# Fitting a minibinder to the helices of an anti-anti-sigma factor

An aspartate sits beside a patch of leucines and valines on the helical face of our target, an anti-anti-sigma factor from Amycolatopsis. In the starting design, a 63-residue minibinder, two tyrosines and an arginine gathered around it. Nothing here was measured in an experiment: all structures and binding effects are computational predictions.

Target sequence: MQLTIRHVGVTVAVVTVTGALTPVTAPSLLTEGVALIDTGRRNLVLDLTEVPSCDSTGTGVFQDLHHLAGNVSGKVVLTAIRGPVQRQLERAGLIGLVPTTITPGDALRAVGAEPDTTDGRAHPAAG

Starting binder: MTPEEIERIARELAEKYGLSKEQLRQVRKFAPEYVKRYPGLEDEVYEPIMALEIRYIKYKFPN

That aspartate, the target's D64, met Y34 and R37 from the binder's second helix and Y38 from the following loop. The binder's third helix ran from the target's T31 and V34, across L68, to H67, N71 and V72.

## Along the third helix

The first mutant, E53L, replaced a glutamate that hydrogen-bonded to the target's H67 and N71 and rested against L68. The model said this greatly weakened the interface. No reliable pose emerged, perhaps because leucine could make neither hydrogen bond.

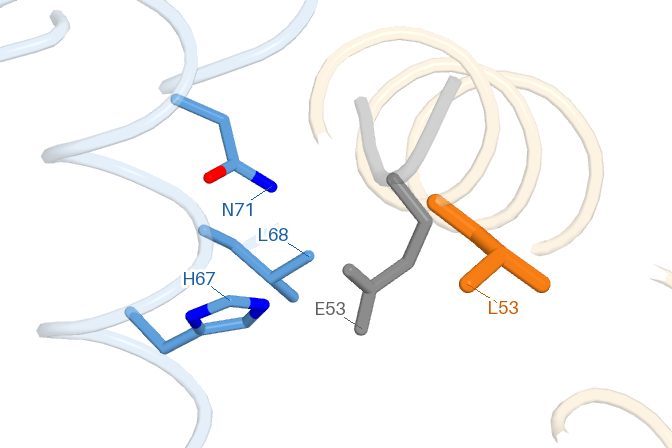
E53L laid onto the earlier pose, with the old side chain gray, the new one orange and target residues H67, L68 and N71 blue. Dashes in these pictures mark polar contacts in a single prediction; the discussion ignores those that don't recur across predictions.

P48K replaced a third-helix proline lying against the target's V34 and D38. The predicted outcome was a large gain in binding, making this the best design so far. Lysine touched the same residues, but probably suited the helix better and brought a positive charge near the acidic D38.

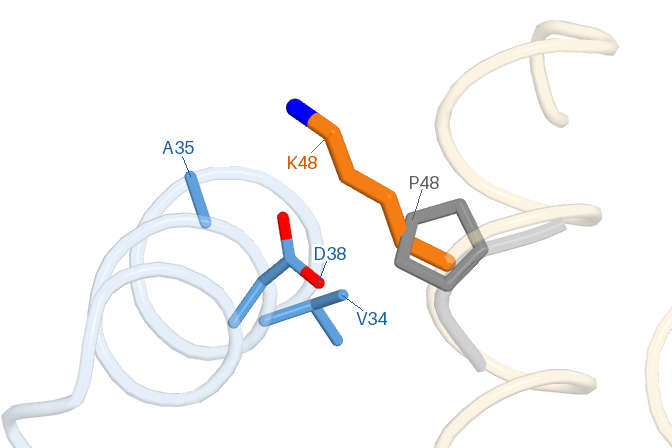
P48K with target residues V34, A35 and D38.

## Around the aspartate and the hydrophobic patch

Y34F removed the hydroxyl from a tyrosine that now only grazed the target's D64, H67 and L68. With it applied, predicted binding was maintained, and the design kept its tyrosine. Phenylalanine settled against the target's L30 and D64, suggesting that the hydroxyl mattered little.

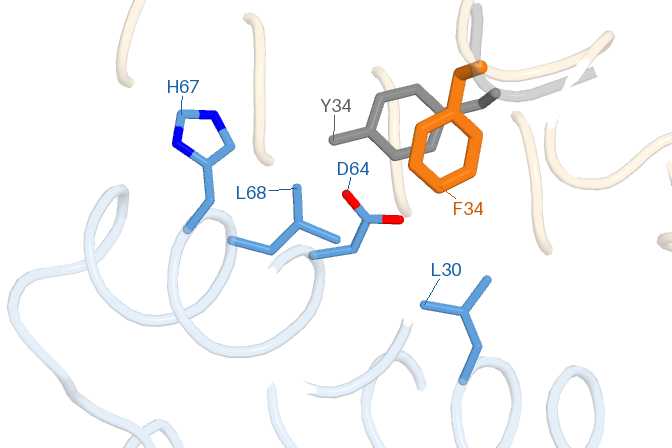
Y34F with target residues L30, D64, H67 and L68.

V45L lengthened a third-helix side chain touching the target's T31. The bottom line was poorer predicted binding. Leucine also reached the target's V34, while the binder's K48 lost that contact, so the extra bulk may have displaced a useful neighbor.

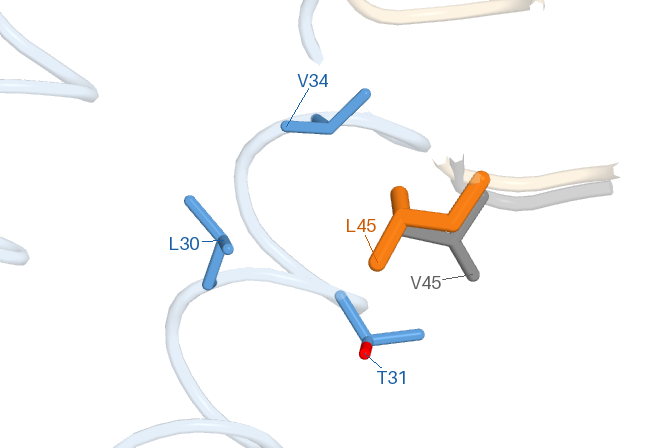
V45L with target residues L30, T31 and V34.

Y38E replaced the loop tyrosine, which lay against the target's L30, V61 and D64 and hydrogen-bonded to that aspartate. Relative to the best design so far, it sharply reduced modelled binding. The binder adopted a different pose, with E38 forming a salt bridge to the target's R91. An acid probably suited neither the hydrophobic patch nor the negative charge beside it.

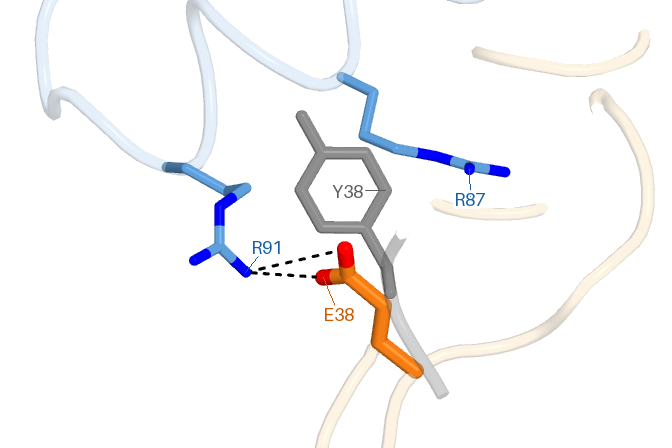
Y38E with target residues R87 and R91, the old binder laid onto the new pose.

I49F put a ring in place of the third-helix isoleucine nestled against the target's V34 and L68. According to the model, the interface became much weaker. Phenylalanine kept only the L68 contact, suggesting that its shape fitted this spot poorly.

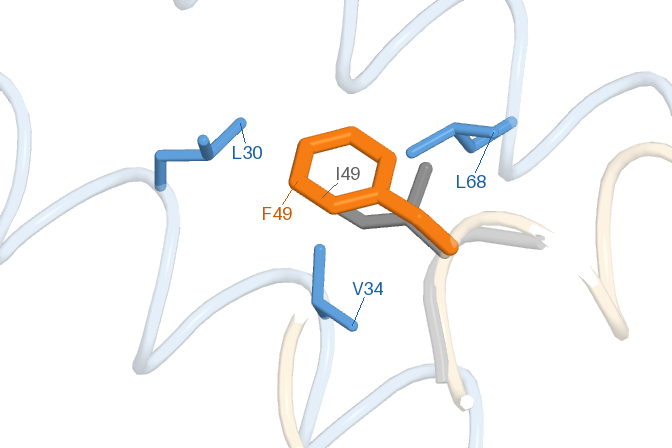
I49F with target residues L30, V34 and L68.

R37G and E53W came together, replacing the arginine salt-bridged to the target's D64 and the glutamate that bonded to its H67 and touched L68. The computed outcome was a large loss of binding. No dependable pose was found. Both replacements removed polar partners, and their effects could not be separated.

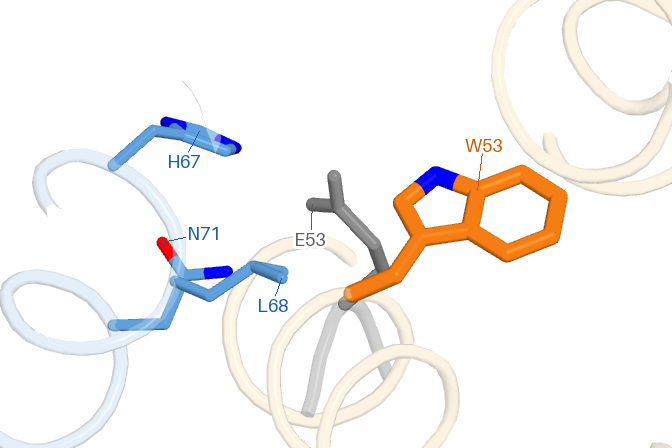
E53W laid onto the earlier pose, with target residues H67, L68 and N71.

I49Q exchanged the isoleucine against the target's V34 and L68 for glutamine. With it applied, expected binding was greatly reduced. Glutamine touched only V34, and the binder's K48 and L52 each lost an interaction. A polar amide was probably a poor match for this greasy surface.

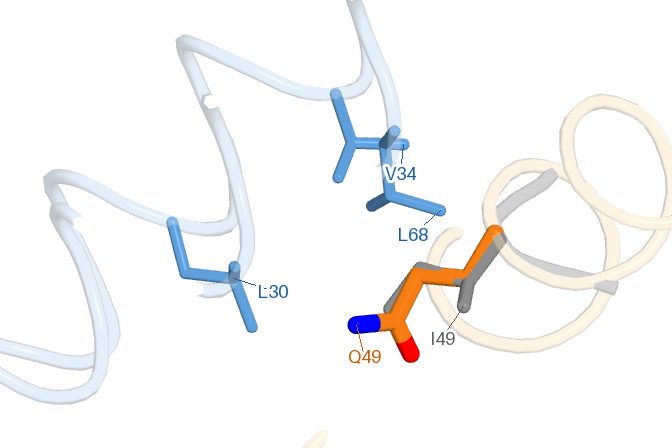
I49Q with target residues L30, V34 and L68.

## The second helix and the polar edge

P32R replaced a second-helix proline that had no lasting contact with the target. The bottom line was improved predicted binding, and R32 was carried forward alongside K48. Arginine made no lasting contact either, so contacts did not explain the gain. Removing proline may have steadied the helix carrying the binder's Y34 and R37.

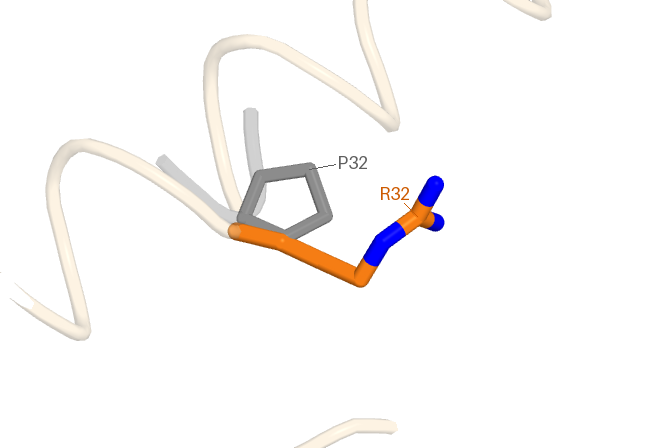
P32R, with no target residue close enough to draw.

A31M and L52N were paired. The alanine had no persistent target contact, while the leucine touched the target's I37 and L68 and hydrogen-bonded through its backbone to N71. This mutant improved modelled binding and became the best design so far. M31 also lacked a steady contact, but N52 lay against the target's L68 and N71, hydrogen-bonding to N71 and to the backbone of L68. Those bonds offered a plausible explanation, although neither replacement was tested alone.

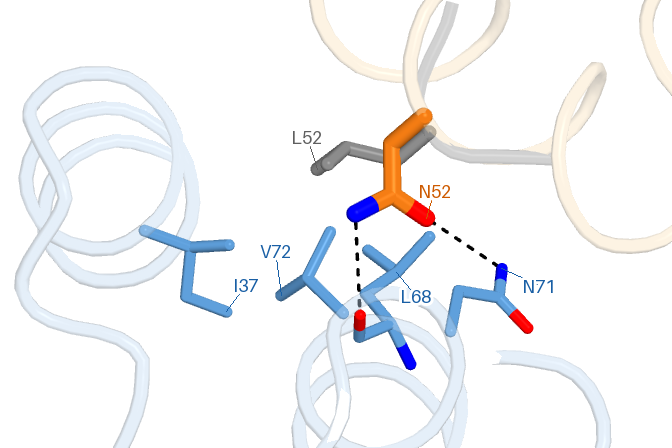
L52N with target residues I37, L68, N71 and V72.

Y34R and Y56R replaced tyrosines resting on the target's D64 and H67, respectively. The model said the pair greatly weakened the interface. Yet R34 formed a salt bridge to the target's D64, and R56 touched its H67 and N71. The binder's E53 slipped off the target's L68, but the contacts did not clearly explain so large a loss.

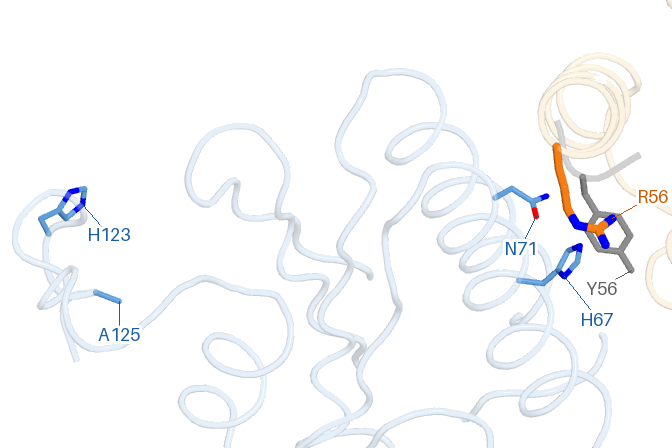
Y56R with target residues H67, N71, H123 and A125.

E53D shortened the glutamate that bonded to the target's H67 and N71 and leaned on L68. The predicted outcome was a large loss of binding. Aspartate kept the charge and both hydrogen bonds but no longer touched L68, suggesting that glutamate's length mattered along with its chemistry.

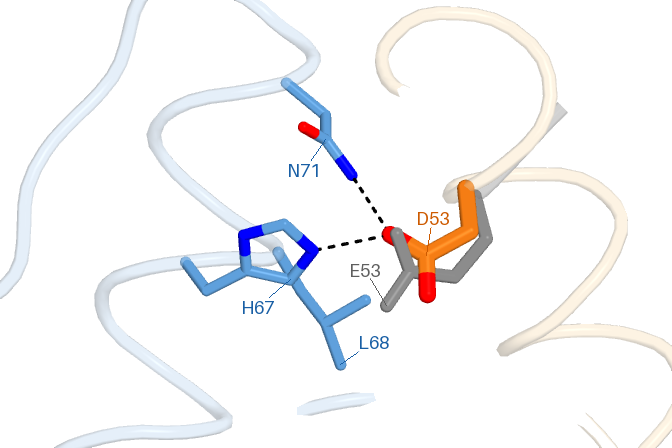
E53D with target residues H67, L68 and N71.

E53T and R55D changed that same glutamate and an arginine lying against the target's V72. With both applied, computed binding fell steeply. Threonine only brushed the target's L68 and N71, and D55 found no steady partner. Both may have been too short, though their separate costs remained unknown.

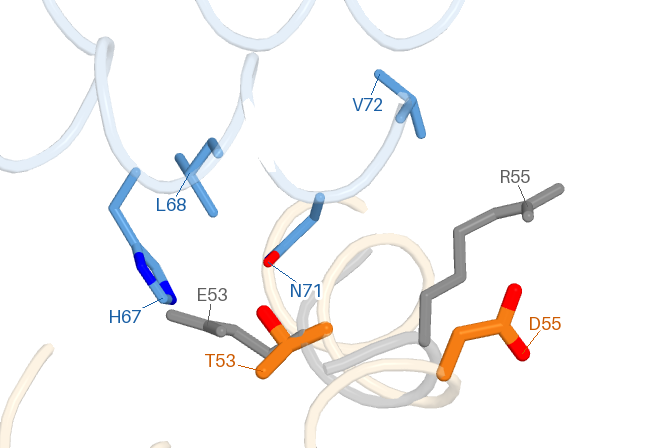
E53T and R55D with target residues H67, L68, N71 and V72.

## The center of the interface and its flanks

I49L and Y56W replaced the isoleucine on the target's V34 and L68 and the tyrosine on its H67. The bottom line was poorer predicted binding. Leucine kept both of isoleucine's partners, while tryptophan rested on the target's N71 instead of H67. A change in fit at either position could have been responsible.

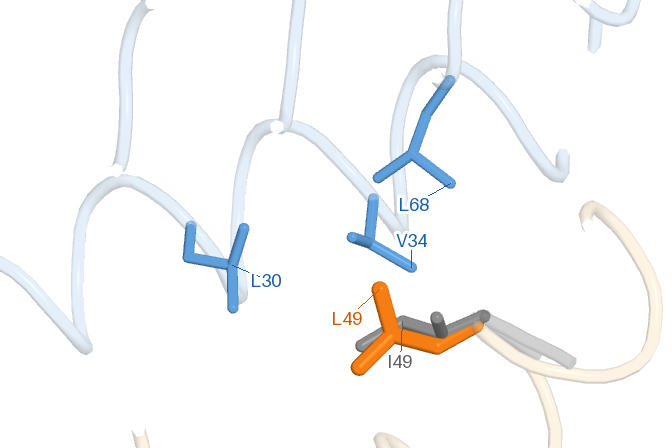
I49L with target residues L30, V34 and L68.

Y34N and Y38W changed both tyrosines around the target's D64, including the one that hydrogen-bonded to it and covered L30 and V61. Compared with the best design so far, modelled binding was greatly reduced. The binder had no convincing pose, possibly because losing one ring and enlarging the other spoiled the local fit.

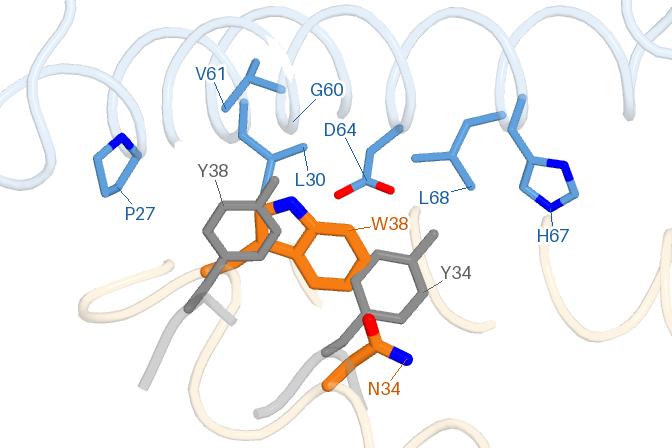
Y38W and Y34N laid onto the earlier pose, with target residues P27, L30, G60, V61, D64, H67 and L68.

I49N put a short amide where isoleucine met the target's V34 and L68. The model pointed to a far weaker interface. It could not place the binder reliably, and as with glutamine, polarity probably suited this spot badly.

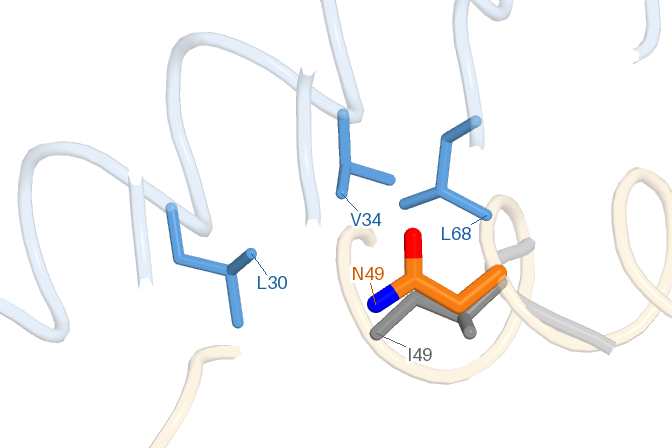
I49N laid onto the earlier pose, with target residues L30, V34 and L68.

Y59E replaced a tyrosine late in the third helix that had no stable target contact. The predicted outcome was no real change in binding, and the replacement was not kept. Glutamate found no steady partner either, as expected for a position outside the interface.

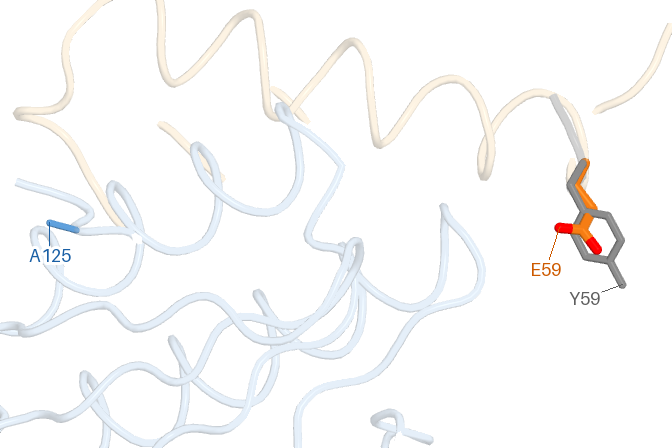
Y59E with target residue A125.

I49F was tried again, now on the design carrying M31, R32 and N52, where isoleucine still touched the target's V34 and L68. With it applied, expected binding was again greatly reduced. This time no trustworthy pose emerged, reinforcing the idea that the ring was too bulky.

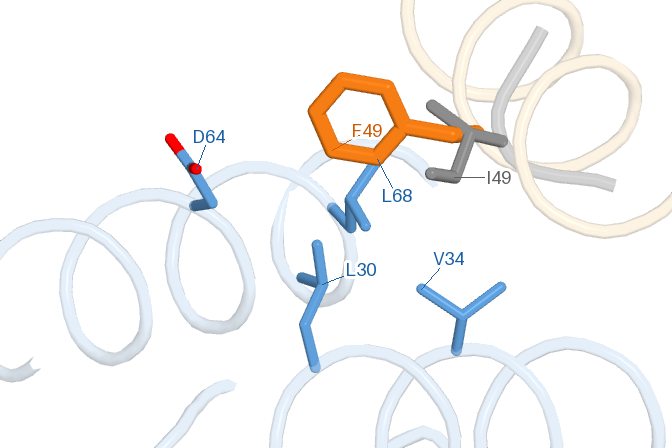
I49F with target residues L30, V34, D64 and L68.

E53R reversed the charge of the glutamate facing the target's H67, L68 and N71. Against the best design so far, this mutant sharply reduced predicted binding. Arginine held no steady contact, and the pose shifted, with the binder's R37 and Y38 losing their bonds to the target's D64. Arginine probably could not stand in for glutamate as a hydrogen-bond acceptor.

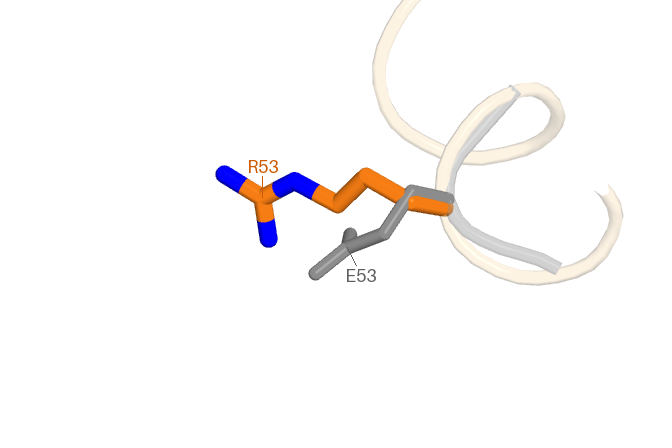
E53R with the old binder laid onto the new pose and no target residue close enough to draw.

## The whole interface

The best design overall combined A31M, P32R, P48K and L52N. It was predicted to bind far better than the start, and its interface was modelled with confidence.

Final binder: MTPEEIERIARELAEKYGLSKEQLRQVRKFMREYVKRYPGLEDEVYEKIMANEIRYIKYKFPN

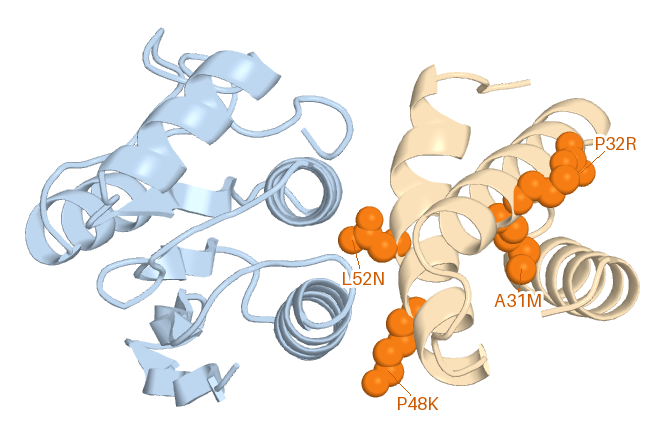
The final complex, with the target pale blue, the binder pale orange and side chains that differ from the start as orange spheres.

The predictions favored a binder built around three positions: isoleucine at 49 against the target's V34 and L68, glutamate at 53 reaching across L68 to H67 and N71, and tyrosine at 38 covering L30 and V61 while bonding to D64. An aromatic ring at binder position 34, either tyrosine or phenylalanine, and arginine at 37 completed the group around that aspartate, though the arginine was never changed alone.

Elsewhere on the binder, they favored valine over leucine at 45, lysine at 48 near the target's D38, and arginine over proline at 32. Asparagine at 52 was favored in combination with methionine at 31. They argued against prolines at 32 and 48, an acid at 38, a polar or aromatic side chain at 49, and any replacement at 53 that gave up glutamate's reach or its hydrogen bonds.